The target is a helix-turn-helix protein from Nocardia, and the sequence used here may be a single domain of it. The site of interest spans several helices and their connecting loops, where arginines and acidic residues sit among small nonpolar patches.

Target sequence: MLVRDYVAGATTSELGDRFGVDRRTVSAILHRHDVPMRRRGLSADQIDEAIRLYGLGWSLARVGRHLAVDSTTVLNRLRERGVRTRDTHGRTRS

The binder is a 124-residue nanobody, with three variable loops (CDR1, CDR2 and CDR3) on a supporting framework.

Starting sequence: EVQLVESGGGLVQPGGSLRLSCAASGFRIRFTSMSWVRQAPGKGLEWIGRIETDGDTDYNPSLESLVTISRDNSKNTLYLQMNSLRAEDTATYYCARIGYFNDGGYGKERLDVWGQGTTVTVSS

This is the structural model for those sequences.
Amino acid sequence: MLVRDYVAGATTSELGDRFGVDRRTVSAILHRHDVPMRRRGLSADQIDEAIRLYGLGWSLARVGRHLAVDSTTVLNRLRERGVRTRDTHGRTRS
Amino acid sequence: EVQLVESGGGLVQPGGSLRLSCAASGFRIRFTSMSWVRQAPGKGLEWIGRIETDGDTDYNPSLESLVTISRDNSKNTLYLQMNSLRAEDTATYYCARIGYFNDGGYGKERLDVWGQGTTVTVSS
Repeated sequence: MLVRDYVAGATTSELGDRFGVDRRTVSAILHRHDVPMRRRGLSADQIDEAIRLYGLGWSLARVGRHLAVDSTTVLNRLRERGVRTRDTHGRTRS
Repeated sequence: EVQLVESGGGLVQPGGSLRLSCAASGFRIRFTSMSWVRQAPGKGLEWIGRIETDGDTDYNPSLESLVTISRDNSKNTLYLQMNSLRAEDTATYYCARIGYFNDGGYGKERLDVWGQGTTVTVSS
């Protein structure tokens, strides 16, 4: 049963073990979606949502989990939009 | 917490149609890419297709004439429409969320959350 959230960074071997299938089969599934543009990142709508959630007080990590991306990606996209980021304690940097 | 729950499976006759649902909670599906995957008894996982945040879809070429992926953002629900079903389409059907993660300095797409699946049986 796959009731637990997927841990970021799991290998194709770990996924194969969870589903009882050969890791090459899992790898083939993932590679079918591995398009040449590997740096898709967040869409404009996703960045807008990240800004909204961050403005509600959400941590970068929580925003990332909500949007299925790394917290570093969230941070970078917020900064590209000119959003002032808080330190690790939630305080606004000035 | 992020969860996905599939429903709508069951027994269907060959040539029939079925629509599966995938209810999401803990996140908004409009802001993520989503996918359907299936596993026939005793076989490996087979990718069905995906839908992007802008609604663009991409399908397994072997299935693309038989399936349509859609979503209803207001109900936070993903759908899989299947037509002209055959015995070989008997499987457990899963929805999964596609995430983008930086592994080794490059972003990689991963199926990071999976539902428990719903079983479709195509039989007379």

Residues are numbered sequentially along each chain, not by an antibody scheme. All structures and binding effects here are computed rather than measured, so they may be mistaken. Each mutant is made from the best design so far, the baseline, and compared with it.

The first mutant changes F to D at position 31, in CDR1. The starting nanobody has no reliable placement on the target, so the phenylalanine has no known partners. The mutation is predicted to weaken binding, and it is dropped. The mutant cannot be placed reliably either, so contacts cannot explain the cost of trading a ring for a charge.

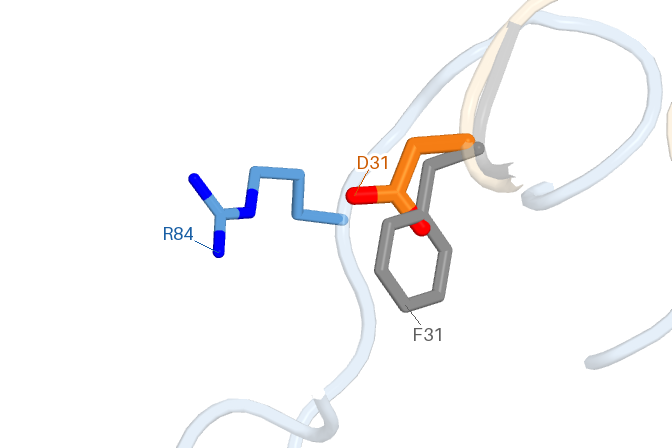
F to D at position 31 near target R84, with the old binder laid onto the new pose, the old side chain gray, the new one orange and target residues blue. Only one of the repeated predictions is pictured each time, with dashes for its possible hydrogen bonds; the text counts only contacts that most of the models share.

In CDR3, D to W at position 112 replaces a small acid, also without assignable contacts, with a large aromatic. Predicted affinity falls, and the starting design remains the baseline. The binding geometry is still uncertain and offers no explanation.

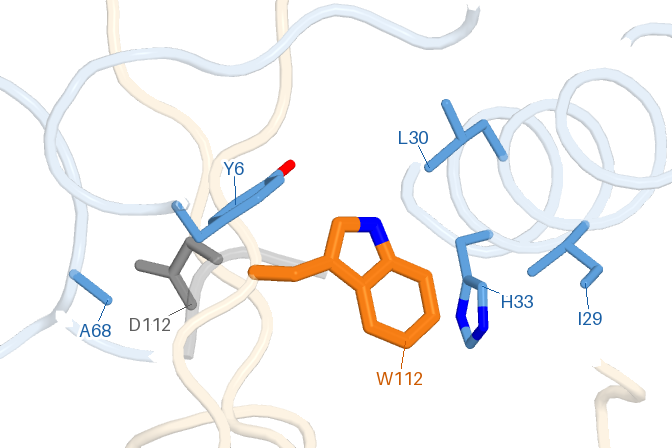
D to W at position 112, with target Y6, I29, L30, H33 and A68.

The next mutant combines D to Y at position 58, in CDR2, with R to Q at position 110, in CDR3. Neither old residue has a dependable partner. This mutant is expected to be a much stronger binder and becomes the baseline. It settles into a defined pose, with binder Q110 against target R23 and binder Y58 just grazing target A8. Neutral glutamine plausibly suits that spot because it avoids repulsion between two arginines, although the two mutations' contributions cannot be separated.

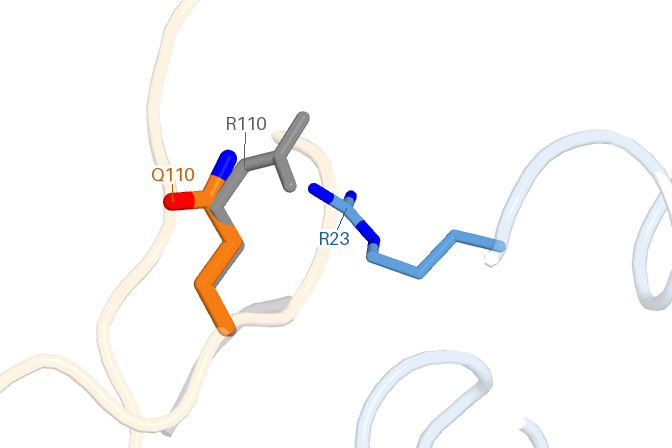
R to Q at position 110 beside target R23, with the old binder laid onto the new pose.

Two CDR3 aromatics change together: F to L at position 101 and Y to W at position 106. The phenylalanine lies against target A68, V69 and D70, and the tyrosine against target R39. The pair is predicted to impair binding greatly and is discarded. Binder L101 only brushes target D70, while W106 contacts target M37 and R39. The backbones of binder D103 and G104 gain hydrogen bonds to target T73 and R39, respectively. Losing the broad face of the phenylalanine may outweigh these additions.

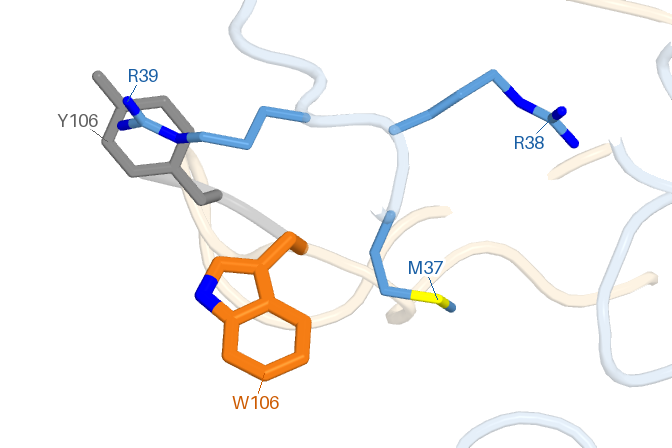
Y to W at position 106 with target M37, R38 and R39, the old binder overlaid on the new pose.

K to S at position 108 shortens a CDR3 residue that lightly touches target R23. Predicted affinity rises, and the serine joins the baseline. Its own contact with R23 is just as faint, but elsewhere binder D103 gains a salt bridge to target R24, binder E109 meets target R40, and the backbone of binder G26 hydrogen bonds to target H66. Removing a positive charge may let the loop settle closer to this arginine-rich surface.

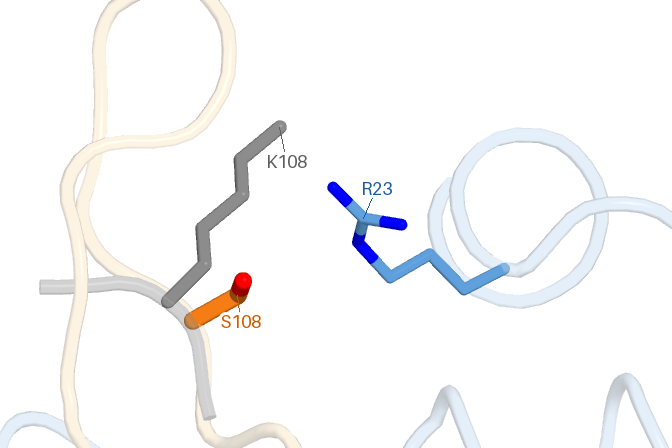
K to S at position 108 beside target R23.

Three mutations come together: R to T at position 28 and F to L at position 31 in CDR1, and E to D at position 52 in CDR2. The arginine grazes target H66, the phenylalanine nestles among target D45, Q46, E49 and L67, and the glutamate forms a salt bridge with target R40. The combination is predicted to improve binding, and all three are kept.

Binder T28 still grazes target H66, and L31 retains the phenylalanine's partners, including a backbone hydrogen bond to target Q46. Binder D52 has no lasting contact and F27 loosens from target H66, but binder R30 gains a salt bridge to target D45. A better seating of CDR1 could explain the gain, though no single mutation can be credited.

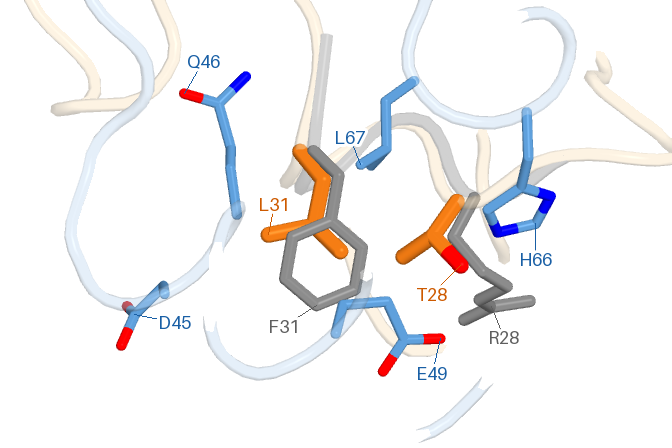
F to L at position 31 and R to T at position 28, with target D45, Q46, E49, H66 and L67.

Back in CDR3, a mutant carries Y to I at position 100, Q to R at position 110 and L to F at position 111. The tyrosine rests on target R39 and R40 and shares a backbone hydrogen bond with target A68. The glutamine contacts target R23, and the leucine target E14. Predicted affinity falls sharply, so the baseline stands. No dependable pose remains, and both the lost ring and the restored positive charge are possible causes.

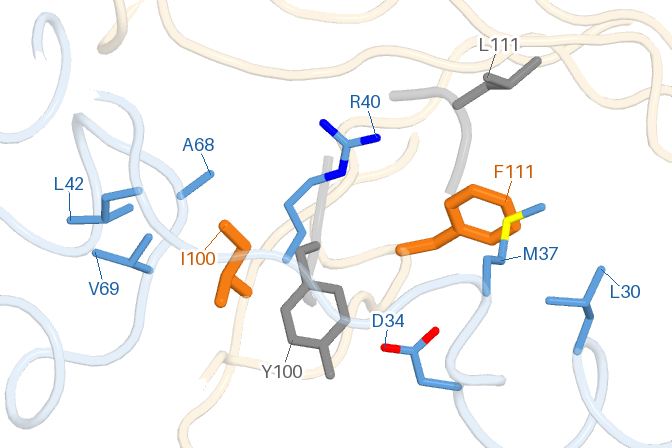
Y to I at position 100 and L to F at position 111, with target residues including M37, R40, A68 and V69.

T to Q at position 32, in CDR1, is paired with Y to L at position 59, in CDR2. The threonine sits against target L67, while the tyrosine skims target A8. This is expected to be a far weaker binder and is set aside. Its placement is uncertain, but a longer, more polar glutamine may fit poorly against the target's leucine.

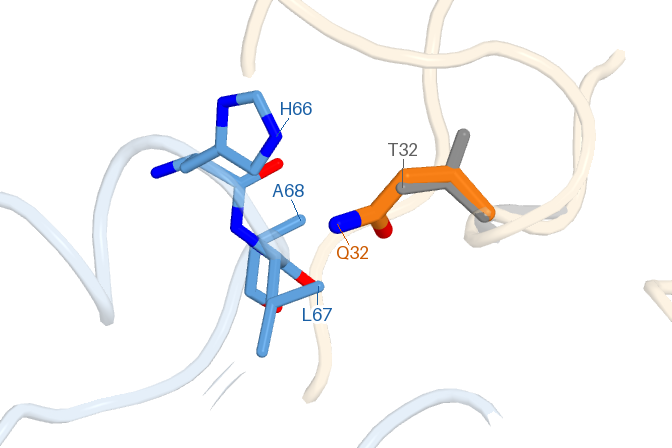
T to Q at position 32 near target H66, L67 and A68, with the mutant laid onto the baseline pose.

Q to G at position 110 removes the side chain that lies against target R23. The mutation is predicted to weaken binding greatly, and glutamine stays. With glycine, the nanobody has no clear docking position. Merely avoiding a positive charge here seems insufficient: glutamine probably supplies useful contact, and glycine may also make the loop too flexible.

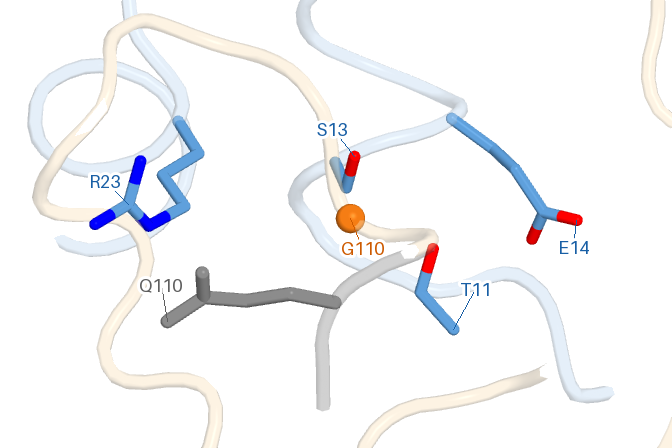
Q to G at position 110, overlaid on the baseline pose with target T11, S13, E14 and R23.

F to L at position 27, in CDR1, and Y to F at position 106, in CDR3, alter residues that only brush target H66 and S27, respectively. Predicted affinity drops steeply, and neither is kept. The pose becomes unreliable, which such light contacts do not explain. One or both of the original residues may help shape their loops.

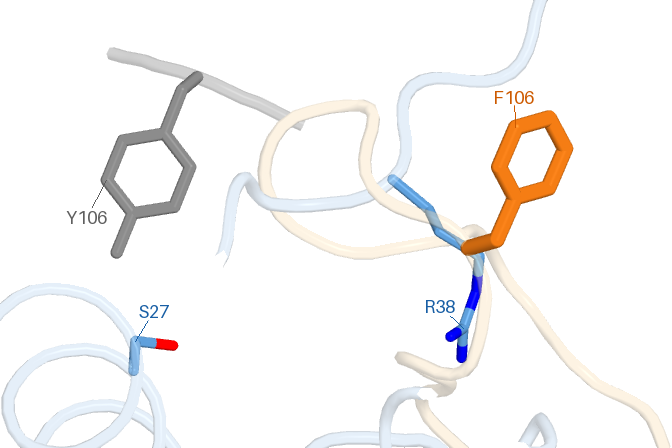
Y to F at position 106, overlaid on the baseline pose with target S27 and R38.

T to H at position 32 changes only the threonine that rests on target L67. The result is expected to be a much weaker binder, so threonine is retained. There are no trustworthy new contacts to inspect. Histidine and the earlier glutamine are both larger than threonine, suggesting that space here is tight.

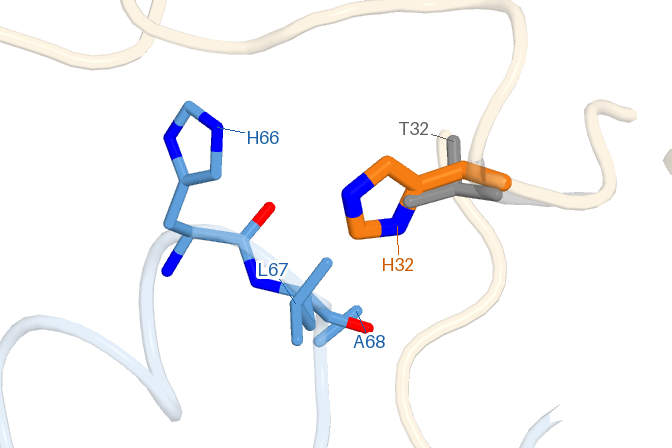
T to H at position 32, overlaid on the baseline pose with target H66, L67 and A68.

Within CDR3, G to D at position 104 accompanies Q to R at position 110. The glycine has no persistent partner, while the glutamine contacts target R23. Together they are predicted to impair binding severely, and both are dropped. The nanobody shifts, and neither new residue holds a contact. Binder D103 loses its salt bridge to target R24, and framework V37 and S62 let go of target E14 and R4. Repulsion from target R23 is a plausible cause, though replacing glycine could also strain the loop.

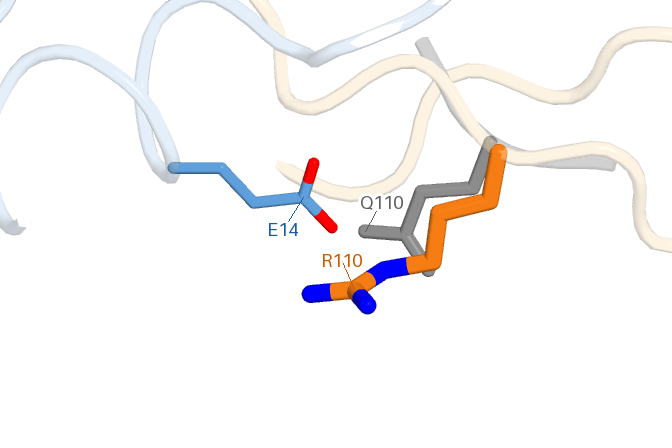
Q to R at position 110 with target E14, the old binder laid onto the new pose.

Another CDR3 mutant combines R to M at position 97, E to Q at position 109 and Q to W at position 110. The arginine hydrogen bonds to the backbone of target R65 and H66 and leans on target A68. The glutamate touches target T11 and forms salt bridges with target R38 and R40, and the glutamine meets target R23. Predicted affinity falls a long way, leaving the baseline unchanged. The pose is unresolved, perhaps because two sets of polar anchors disappear at once.

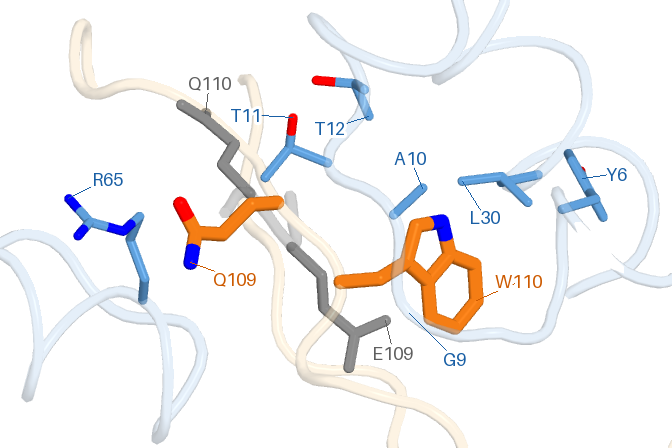
E to Q at position 109 and Q to W at position 110, with target residues including G9, A10, T11 and T12.

L to R at position 31 and F to N at position 101 make two nonpolar residues polar. The leucine sits among target D45, Q46, E49 and L67, and the phenylalanine covers target A68, V69 and D70. The mutant is expected to be a far weaker binder and is rejected. It has no convincing placement. Although arginine might seem suited to the nearby acids, nonpolar packing may matter more at one or both positions.

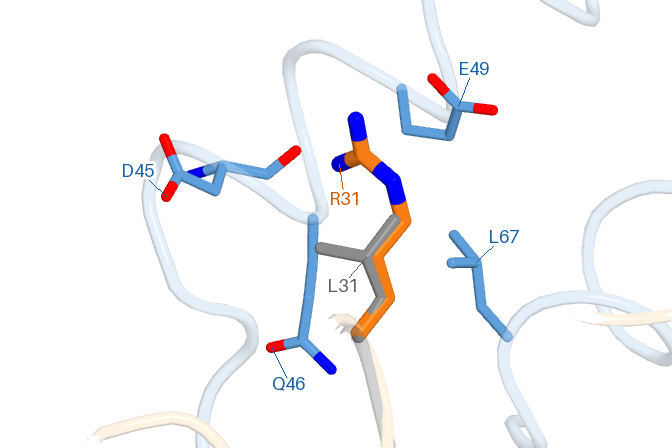
L to R at position 31, overlaid on the baseline pose with target D45, Q46, E49 and L67.

S to G at position 35 changes a CDR1 residue that hydrogen bonds to target E14. This is predicted to weaken binding substantially, so serine stays. Glycine makes no lasting contact, and the framework loses its links from L45 to target D17 and from P61 and S62 to target R4. Binder Y106 gains contact with target S27, A28 and H31. The serine's hydrogen bond probably helps keep the framework seated.

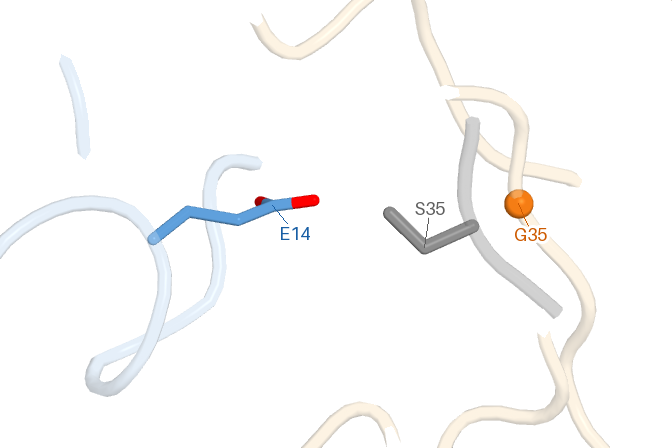
S to G at position 35 beside target E14.

Next come R to F at position 97, I to Q at position 98 and N to K at position 102, all in CDR3. The arginine holds the target backbone at R65 and H66, the isoleucine touches target T11, and the asparagine hydrogen bonds to target D70 through both backbone and side chain. Predicted affinity falls heavily, and none is carried forward. No reliable pose emerges. Phenylalanine cannot replace arginine's hydrogen bonds, though the other mutations may share the blame.

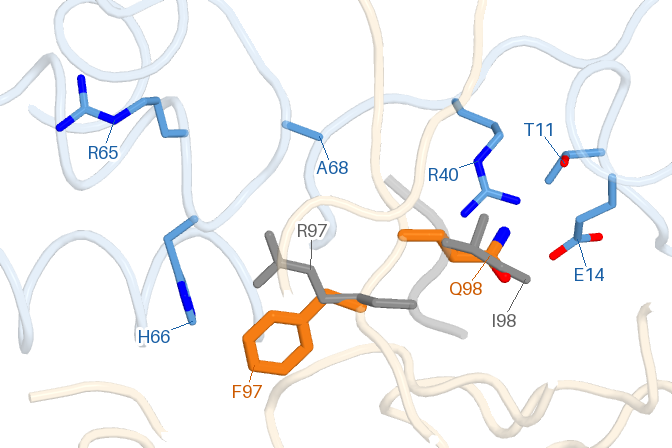
R to F at position 97 and I to Q at position 98, with target T11, E14, R40, R65, H66 and A68.

R to N at position 30 and S to Q at position 33, both in CDR1, join R to S at position 97. The old residues respectively form a salt bridge with target D45, a hydrogen bond to target R40, and hydrogen bonds to the backbone of target R65 and H66. The set is predicted to impair binding greatly and is discarded. Its geometry is uncertain, possibly because three polar attachments are disturbed together.

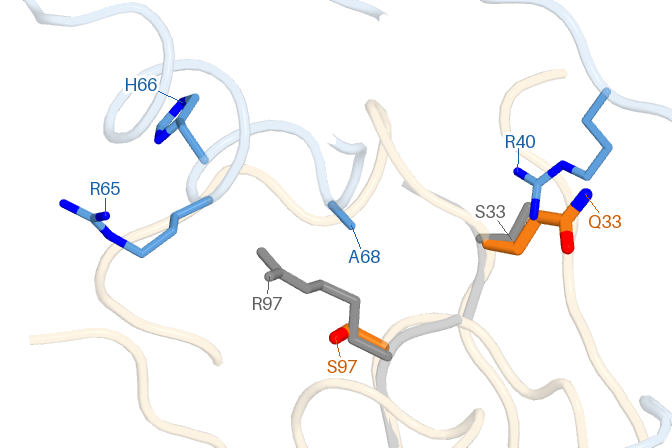
R to S at position 97 and S to Q at position 33, overlaid on the baseline pose with target R40, R65, H66 and A68.

R to G at position 97, on its own, removes the side chain that reaches target R65, H66 and A68. This mutant is expected to be a much weaker binder, and arginine is retained. As with methionine, phenylalanine and serine here, no dependable pose is found. Arginine's long reach and ability to donate hydrogen bonds to backbone carbonyls are probably what all four lack.

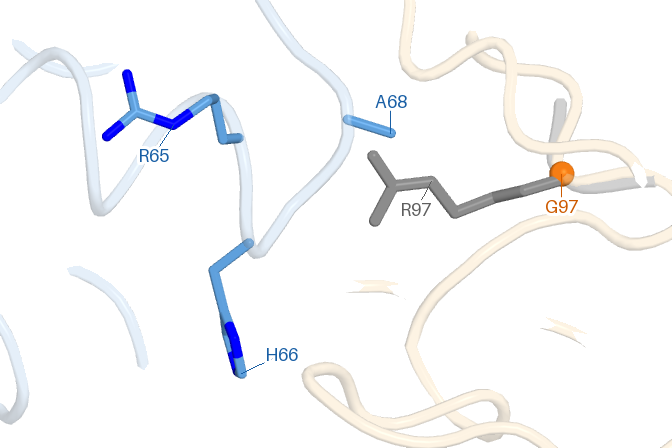
R to G at position 97, overlaid on the baseline pose with target R65, H66 and A68.

The best design overall carries R to T at position 28, F to L at 31, E to D at 52, D to Y at 58, K to S at 108 and R to Q at 110. It has a confidently modelled interface and is expected to be a far stronger binder than the starting nanobody.

Final sequence: EVQLVESGGGLVQPGGSLRLSCAASGFTIRLTSMSWVRQAPGKGLEWIGRIDTDGDTYYNPSLESLVTISRDNSKNTLYLQMNSLRAEDTATYYCARIGYFNDGGYGSEQLDVWGQGTTVTVSS

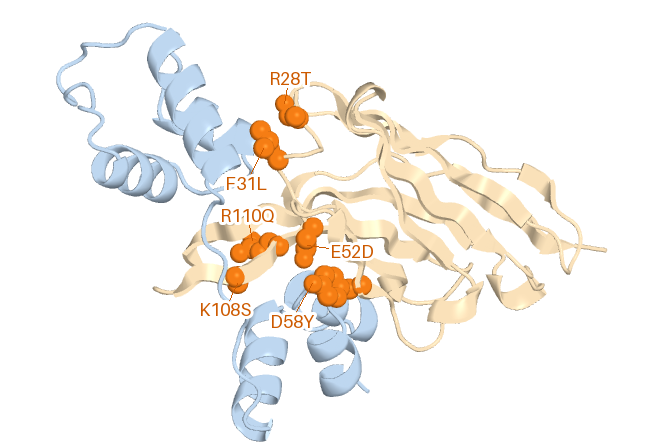
The whole final complex, with the target pale blue, the binder pale orange and the side chains that differ from the start as orange spheres.

Against this target, the predictions favor a CDR3 that meets arginine side chains with acidic or neutral residues. Binder D103 pairs with target R23 and R24, binder E109 pairs with target R38 and R40, and serine at 108 and glutamine at 110 sit near target R23. Arginine is favored at binder position 97, where it can hydrogen bond to the target backbone. Aromatics at 100 and 101 and asparagine at 102 cover the target's loops, although these were only changed alongside other residues.

In CDR1, the favored pattern is arginine at 30 for target D45, a nonpolar residue at 31 and compact threonine at 32 for target L67, and small hydroxyl side chains at 33 and 35 for target R40 and E14. Framework V37, L45, W47, P61 and S62 extend the modelled interface but are untested. The predictions argue against positive charge at binder positions 108 and 110, extra bulk at 32, and glycine in place of the side chains at 35, 97 and 110.